Swapping side chains in a minibinder against a Neisseriaceae thioesterase domain

The target is a thioesterase domain-containing protein from Neisseriaceae.

Target sequence: MSSPFILSPELTAEAAKLIPYTAFIGLQCGESNGHPLFALPYKRENIGNIFLPALHGGMLGGFIESCAVLFLYRQAGLAELPKMIDLSLDYLRSGKPETTYARCALTRQGSRIANVAVEAWQSDPAKPIVVARCHFQMPAAQ

Starting minibinder, 66 residues: MRRLDFSELKTMRVRGRRVYLTFRDGQRLTAERVPDPRPPLAKFRAYDPDDPSERYDPYLPAIFAR

Folding the sequences together gives this model.
């Protein structure tokens, strides 16, 4: 049984300043059981198909990229947002008109490249709706 | 212009300014991120890789709002 999502208004406000898109889609930053977690509450304007109430896949892609960027920025204590080299998403199932959660993991951090994995789910964290990998260029050391 | 159902995406791959999409029904779309002075929305120039002369509505919710 997963721990509840605990919203951080401070981290959410910071995300909106760093990445205005996060405010537009309603991305929330927080934690669950002491680990960073992101949430995307359902909003009607995020629906990809009005006749089939499922989330727009492009919006899910933007949500996931934003999560990976924010996670790495914070985890590595960077002075500026890292630059994305590439992103690969597999949409495992359609998103429903429900809150979507995402967790990130730093799977590799070198001096120049970092690899972040992202999983997103709605009702069941064992059944992700999207899985992703993202490679970032780390800022050069001063 | 063909109808695209972005809720039926199967994969998305982003490399640099290019975005490659596949849909569950087998359709493919390539898009290029272009500058958009009105964040958080981004404009994409999209085309069918098998028929580049066919144009798609560039409407795509911003994936990269920066």
């Amino acid at each position: 049984m997963s721990s509840p999502f605990i919203l951080s208004p401070e981290l959410t406000a910071e995300a909106a300043k760093l990445i205005p898109y996060t405010a537009f889609i309603g991305l929330q930053c927080g934690e669950s059981n002491g680990h960073p977690l992101f949430a995307l509450p359902y909003k009607r304007e995020n629906i990809g198909n009005i006749f089939l109430p499922a989330l727009h896949g492009g919006m899910l892609g933007g949500f996931i990229e934003s999560c990976a960027v924010l996670f790495l920025y914070r985890q590595a204590g960077l002075a500026e947002l890292p630059k994305m080299i590439d992103l690969s998403l597999d949409y495992l199932r359609s998103g429903k008109p429900e809150t979507t959660y995402a967790r990130c993991a730093l799977t590799r951090q070198g001096s120049r490249i970092a690899n972040v994995a992202v999983e997103a789910w709605q009702s069941d964290p064992a059944k992700p709706i999207v899985v992703a990998r993202c490679h970032f260029q780390m800022p050069a050391a001063q | 212009m063909r109808r695209l159902d972005f809720s039926e995406l199967k994969t998305m791959r982003v490399r640099g300014r290019r975005v490659y999409l596949t849909f569950r029904d087998g359709q493919r779309l390539t898009a290029e991120r272009v500058p958009d002075p009105r964040p958080p929305l981004a404009k994409f120039r999209a085309y069918d890789p098998d028929d580049p002369s066919e144009r798609y509505d560039p409407y795509l919710p911003a994936i990269f709002a920066r």

Every structure and every effect on binding described here comes from a computational prediction, not a laboratory measurement.

What happens in the first round, when the binder takes Thr11 to Tyr in its first strand and Ala62 to Val in a loop? Predicted binding stays about the same, so the starting sequence remains the working design. Thr11 only grazes the target, whereas tyrosine hydrogen-bonds to target Ser88 and rests against Ser88 and Leu89. Valine, however, loses the packing and backbone hydrogen bond that Ala62 has with target Tyr21. The gains and losses may cancel.

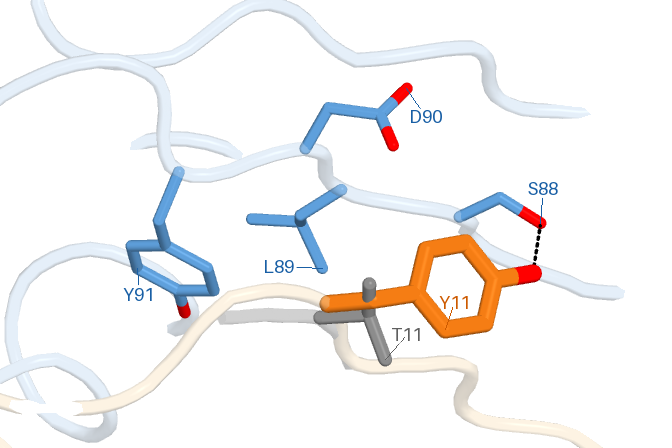
Binder Thr11 to Tyr, with the old side chain in gray, the new one in orange, and target Ser88, Leu89, Asp90 and Tyr91 in blue. Throughout, dashed lines are the polar contacts of just the one model drawn; a bond that most other predictions lack is treated as absent in the text.

How does the binder fare with two loop swaps, Pro40 to Leu and Phe64 to Leu? It is predicted to bind far more weakly, and the pair is dropped. Beforehand, Pro40 lies against target Phe24 and Phe64 against target Glu65. The variant cannot be placed reliably on the target, so there are no new contacts to explain the loss, and neither swap can be singled out.

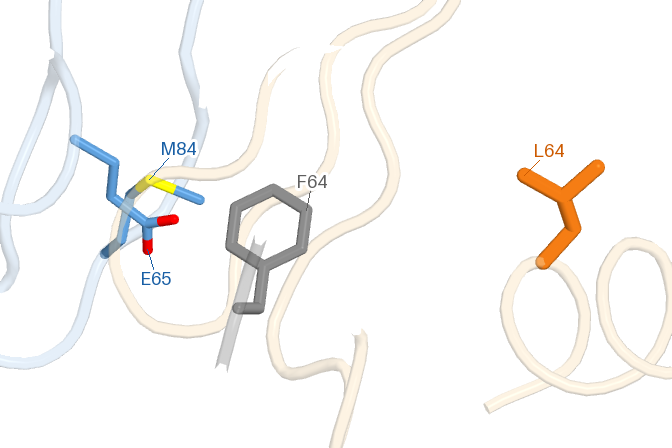
Binder Phe64 to Leu near target Glu65 and Met84, with the variant laid onto the earlier design's pose.

What about Leu60 to Phe in the binder's fifth strand, with Arg66 to Lys at its tip? Expected affinity hardly moves, and the working design stands. Both positions are marginal here: leucine brushes target His56, the larger ring merely brushes His56 and Gly58, and lysine gives up arginine's faint touch on target Leu18 and Ile19.

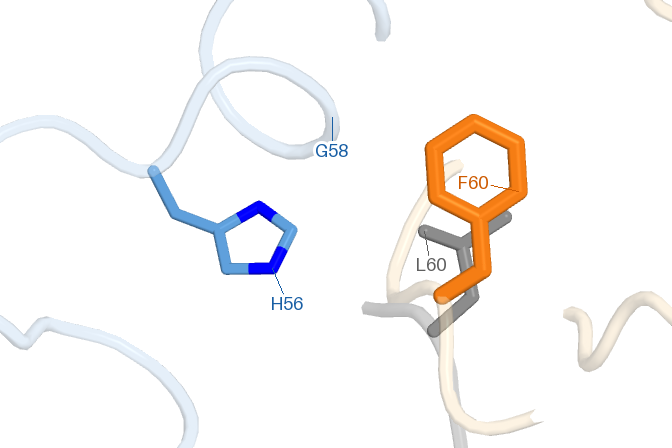
Binder Leu60 to Phe beside target His56 and Gly58.

Does it matter if the binder takes Leu41 to Ile in its fourth strand, together with Phe64 to Leu? This pair is predicted to improve binding, and it enters the working design. The contacts do not explain why. Leu41 leans on target Phe24 and Phe64 on target Glu65, yet neither replacement holds a steady contact in this model. Phe64 to Leu has now appeared in both a loss and a gain, a warning against judging a swap by one pairing.

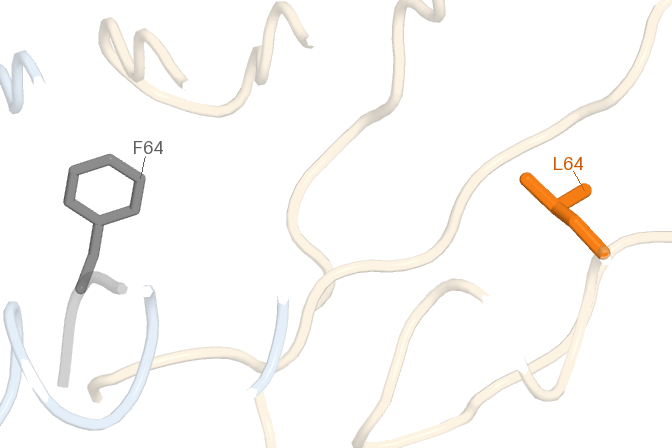
Binder Phe64 to Leu, with the old binder laid onto the new pose and no target residue close enough to draw.

What follows from Met12 to Tyr in the binder's first strand and Arg33 to His in its third? The swaps are expected to reduce affinity and are set aside. Tyrosine keeps the backbone hydrogen bond with target Leu89 and adds packing on target Leu87 and Leu89. Histidine, shorter and mostly uncharged, loses the salt bridge from Arg33 to target Glu65, while binder Val14 comes away from target Met84. These losses may outweigh the added packing, or the rigid ring may fit less well than flexible methionine.

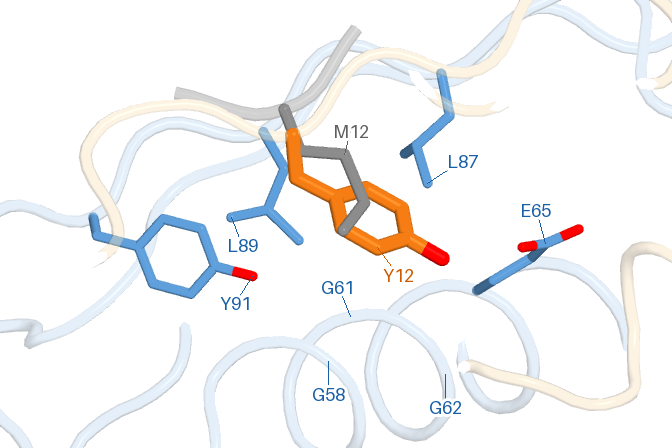
Binder Met12 to Tyr among target Gly61, Leu87, Leu89 and Tyr91.

Would Lys43 to Phe and Pro61 to Asn, in the binder's fourth and fifth strands, make a difference? Modelled binding is essentially unchanged, and neither is kept. Phenylalanine settles against target Glu45, where lysine has no steady partner, and asparagine loses proline's light touch on target His56. A nonpolar ring probably gains little from lying against a charged residue.

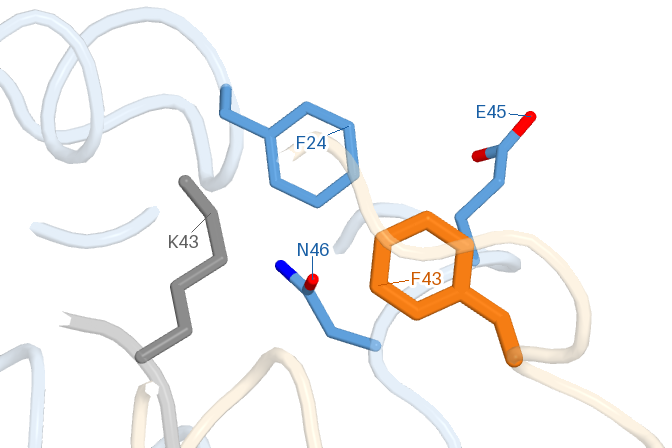
Binder Lys43 to Phe near target Phe24, Glu45 and Asn46, with the old binder laid onto the new pose.

And if the binder takes Glu8 to Ala in its opening loop, with Tyr59 to Phe in the fifth strand? The variant is predicted to bind about as tightly as the working design, which stays. Glu8 only skims target Leu52 and Ser94, so alanine has little to lose. Tyr59 rests on target Phe24, His56 and Met59, while phenylalanine instead makes a backbone hydrogen bond to target Tyr21, perhaps an even trade.

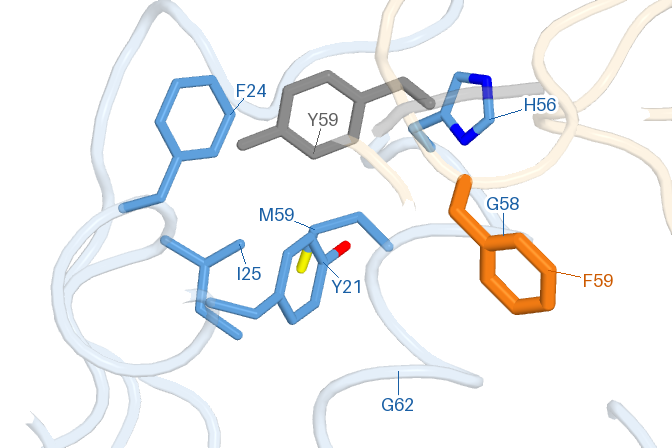
Binder Tyr59 to Phe with target Tyr21, Phe24, His56 and Met59.

What do two aromatic swaps, Leu9 to Trp and Lys10 to Tyr, do where the binder's opening loop meets its first strand? They are predicted to impair binding and are discarded. Tryptophan keeps leucine's contacts with target Gly57 and Tyr91 and spreads onto His56 and Gly58, and position 10 retains its backbone bond with target Tyr91. Farther along, though, binder Gly16 loses its backbone pairing with target Ile85, and binder Asp5 and Arg13 lose hydrogen bonds to target Asn49 and Ser88. Added bulk at one end may unsettle the whole strand.

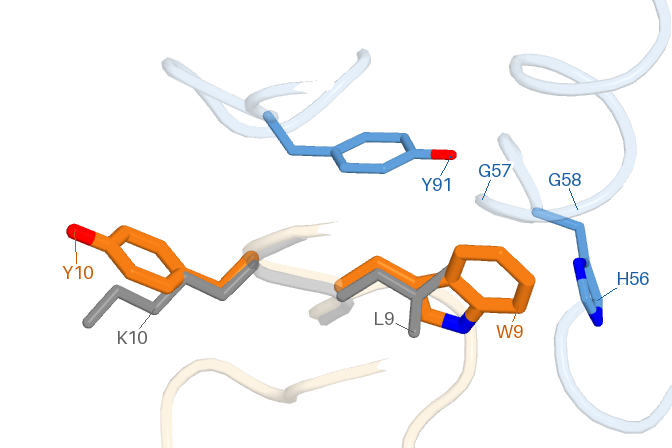
Binder Leu9 to Trp and Lys10 to Tyr beside target His56, Gly57, Gly58 and Tyr91.

Where does a round with Pro39 to Leu, in a binder loop, and Tyr59 to Gln lead? Predicted affinity is about level, so the working design is retained. Glutamine gives up tyrosine's packing on target Phe24, His56 and Met59. Meanwhile Leu39 reaches target Pro20 and Tyr21, and binder Ile63 meets target Phe24, so new nonpolar contacts plausibly replace the old.

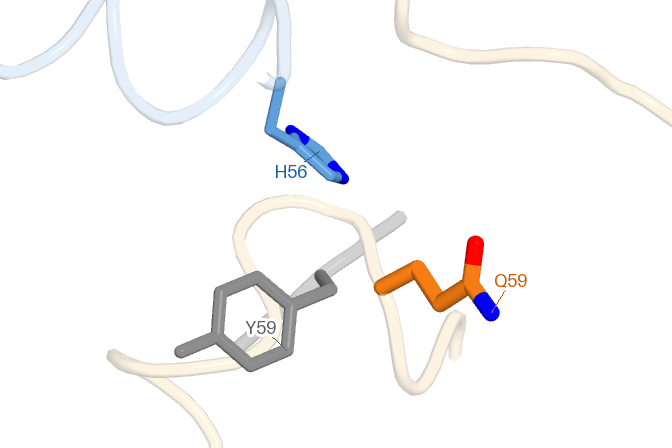
Binder Tyr59 to Gln near target His56, with the old binder laid onto the new pose.

How does the binder respond to Phe6 to Gly in its opening loop and Lys10 to Leu in its first strand? It is predicted to bind more weakly, and both swaps are left behind. Phe6 lies on target His56 and shares a backbone hydrogen bond with target Gly57; glycine barely reaches either. Leu10 preserves the backbone bond with target Tyr91. Losing the ring and loosening the loop is a likely cause, although the loss of lysine may contribute.

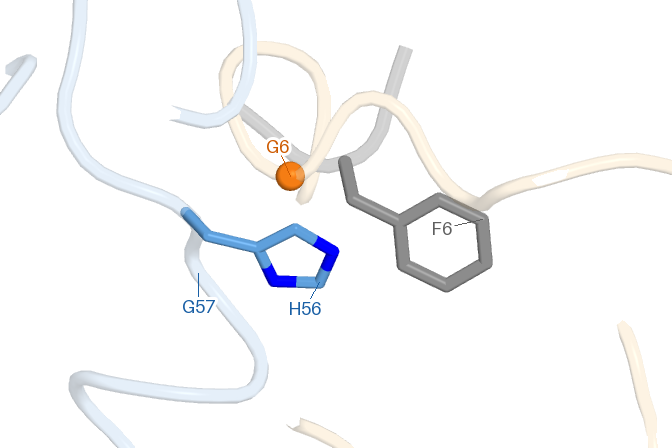
Binder Phe6 to Gly beside target His56 and Gly57.

What comes of Glu8 to Gln in that same binder loop, paired with Pro58 to Ile in the fifth strand? The pair is expected to enhance affinity and joins the working design. Neither new side chain does much directly: Gln8 grazes target Ser94, and position 58 has no steady contact before or after. The pose shifts, however, bringing binder Pro61 and Leu64 against target Gly62 and Gly61, at the cost of some contacts elsewhere. Glycines leave a helix surface open to close nonpolar packing, which may account for the gain.

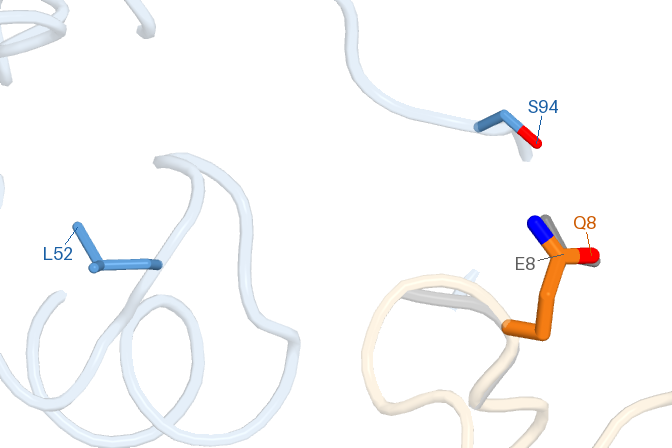
Binder Glu8 to Gln near target Leu52 and Ser94.

How do Met12 to Ile and Val14 to Ile sit in the binder's first strand? Together they are predicted to impair binding, so they are not adopted. Position 12 still pairs with the backbone of target Leu89 and touches target Tyr91. Position 14 still pairs with target Leu87 and rests on it and on target Met84. With the same partners before and after, the contacts leave this loss unexplained.

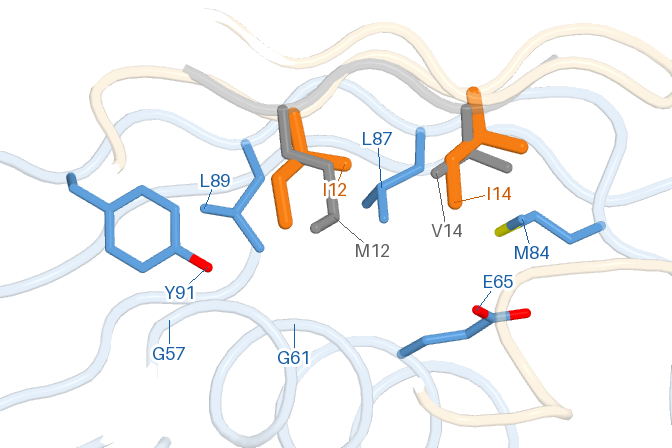
Binder Met12 to Ile and Val14 to Ile facing target Met84, Leu87, Leu89 and Tyr91.

What is the effect of Ile63 to Val and Leu64 to Phe in the binder's tail loop? Computed binding is much the same, and the working design carries on. Valine keeps the contact with target Glu65 and adds target Tyr21, while phenylalanine extends from target Gly61 onto Gly62 and Glu65. Touching more of the target does not by itself raise predicted affinity.

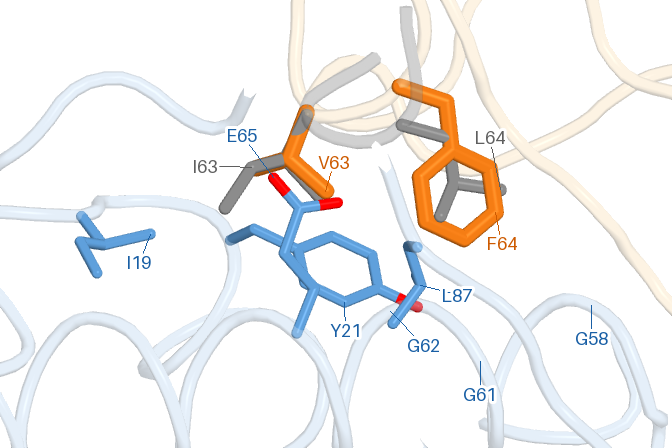
Binder Ile63 to Val and Leu64 to Phe with target Tyr21, Gly61, Gly62 and Glu65.

And what if the same binder positions take Ile63 to Ala and Leu64 to Val? This round is expected to reduce affinity, and its swaps are dropped. Alanine touches target Tyr21 in place of Glu65. Valine makes a backbone hydrogen bond to target Glu65 but loses leucine's packing on target Gly61. Alongside the previous round, this suggests that the tail needs enough nonpolar bulk to cover the target helix.

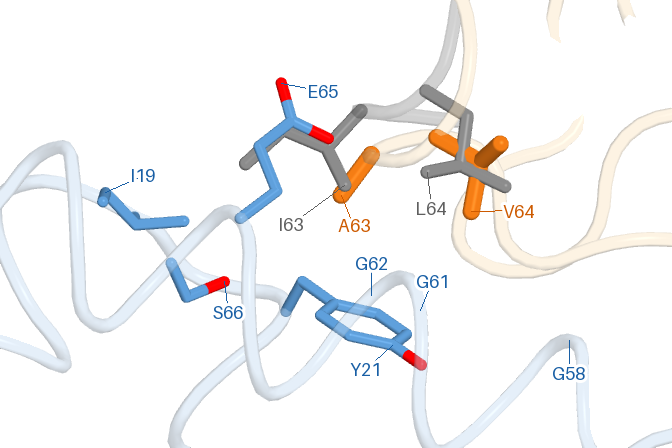
Binder Ile63 to Ala and Leu64 to Val with target Tyr21, Gly61 and Glu65.

What do the binder loop swaps Asp25 to Ser and Pro40 to Leu bring? The variant is predicted to bind more tightly and becomes the working design. Position 25 has no steady target contact in either form. Leucine keeps proline's contacts with target Tyr21 and Phe24 and also reaches target Pro20. Fuller coverage of this nonpolar patch is a plausible reason, though Ser25 may share the credit. Pro40 to Leu was also part of the large predicted loss in the second round, so its value seems to depend on the surrounding sequence.

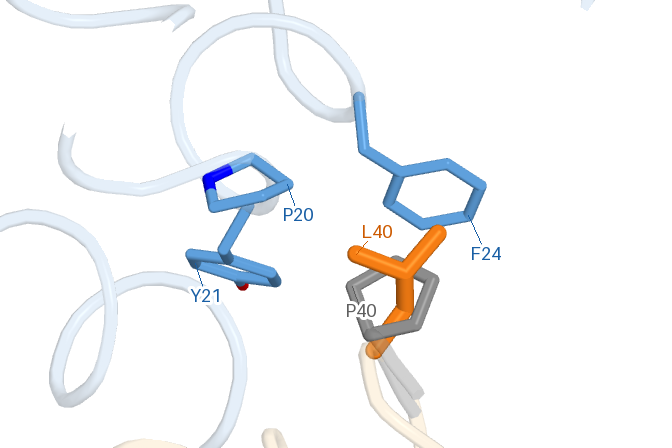
Binder Pro40 to Leu against target Pro20, Tyr21 and Phe24.

Does anything change with Tyr59 to Leu in the binder's fifth strand and Ile63 to Val in its tail? Expected affinity holds about steady, and neither swap is carried forward. By now Tyr59 only brushes target Phe51 and His56, so leucine's lack of contact probably costs little. Position 63 exchanges target Ile19 and Glu65 for Tyr21 and Gly62, and binder Arg66 gains a salt bridge with target Glu65.

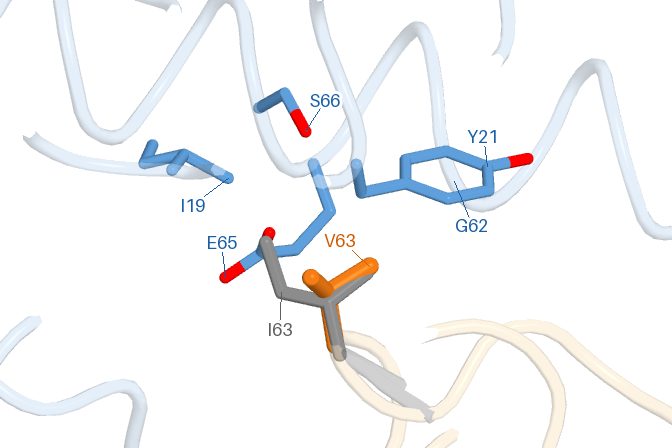
Binder Ile63 to Val among target Ile19, Tyr21, Gly62 and Glu65.

What about Arg13 to Lys and Arg15 to Met in the binder's first strand? Predicted binding is about equal, leaving the working design in place. Arg13 lies on target Ser88, hydrogen-bonds to the backbone of target Leu89 and forms a salt bridge with target Asp90, whereas lysine only skims the strand. Position 15 barely meets target Ile85 and Asp86 either way. The polar contacts of Arg13 may be worth little because water competes for the same groups.

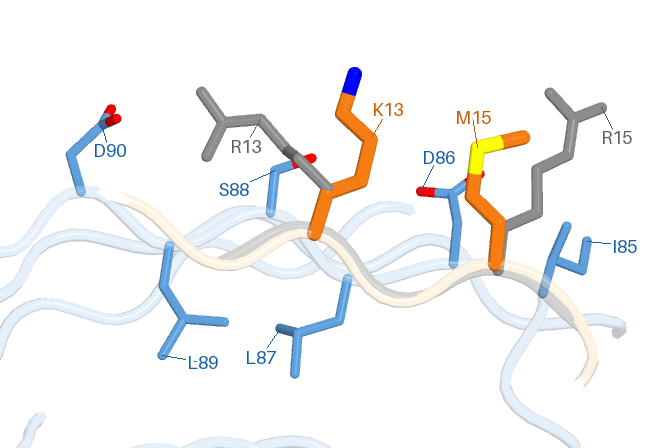
Binder Arg13 to Lys and Arg15 to Met along target Ile85 through Asp90.

The best design overall carries Glu8 to Gln, Asp25 to Ser, Pro40 to Leu, Leu41 to Ile, Pro58 to Ile and Phe64 to Leu. It is predicted to bind far more tightly than the start, with a confidently modelled interface.

Final sequence: MRRLDFSQLKTMRVRGRRVYLTFRSGQRLTAERVPDPRPLIAKFRAYDPDDPSERYDIYLPAILAR

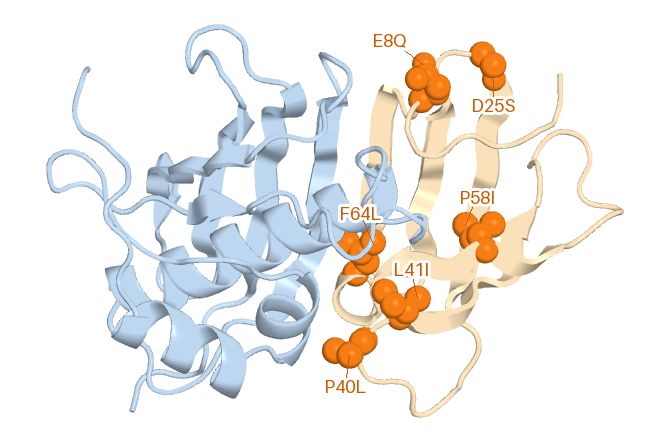
The whole final complex, with the target in pale blue, the binder in pale orange, and side chains that differ from the start as orange spheres.

So what does this target want from a binder? The predictions favor a strand that pairs with the target's own, with binder Lys10, Met12 and Val14 bonding backbone to backbone with target Tyr91, Leu89 and Leu87. Flexible methionine at 12 and compact valine at 14 appear to suit this surface. Just before the strand, the favored designs keep aromatic Phe6 on target His56 and medium-sized Leu9 on target Gly57 and Tyr91.

The predictions also favor nonpolar side chains on and around the target's helices. Binder Leu40 covers target Pro20, Tyr21 and Phe24, and in the final model binder Ile41 meets target Phe24 and Phe51. Binder Pro61, Ile63 and Leu64 lie across target Ile19, Tyr21 and the helix from Gly58 to Glu65. Valine at 63 with phenylalanine at 64 is tolerated, as are lysine at 13 and varied residues at 59.

The predictions disfavor large aromatics at binder positions 9 and 10, glycine at 6, tyrosine at 12 with histidine at 33, isoleucines at 12 and 14, and shrinking 63 and 64 together. Each of these lessons rests on paired swaps, so it applies most firmly to the pair and the sequence in which it appears.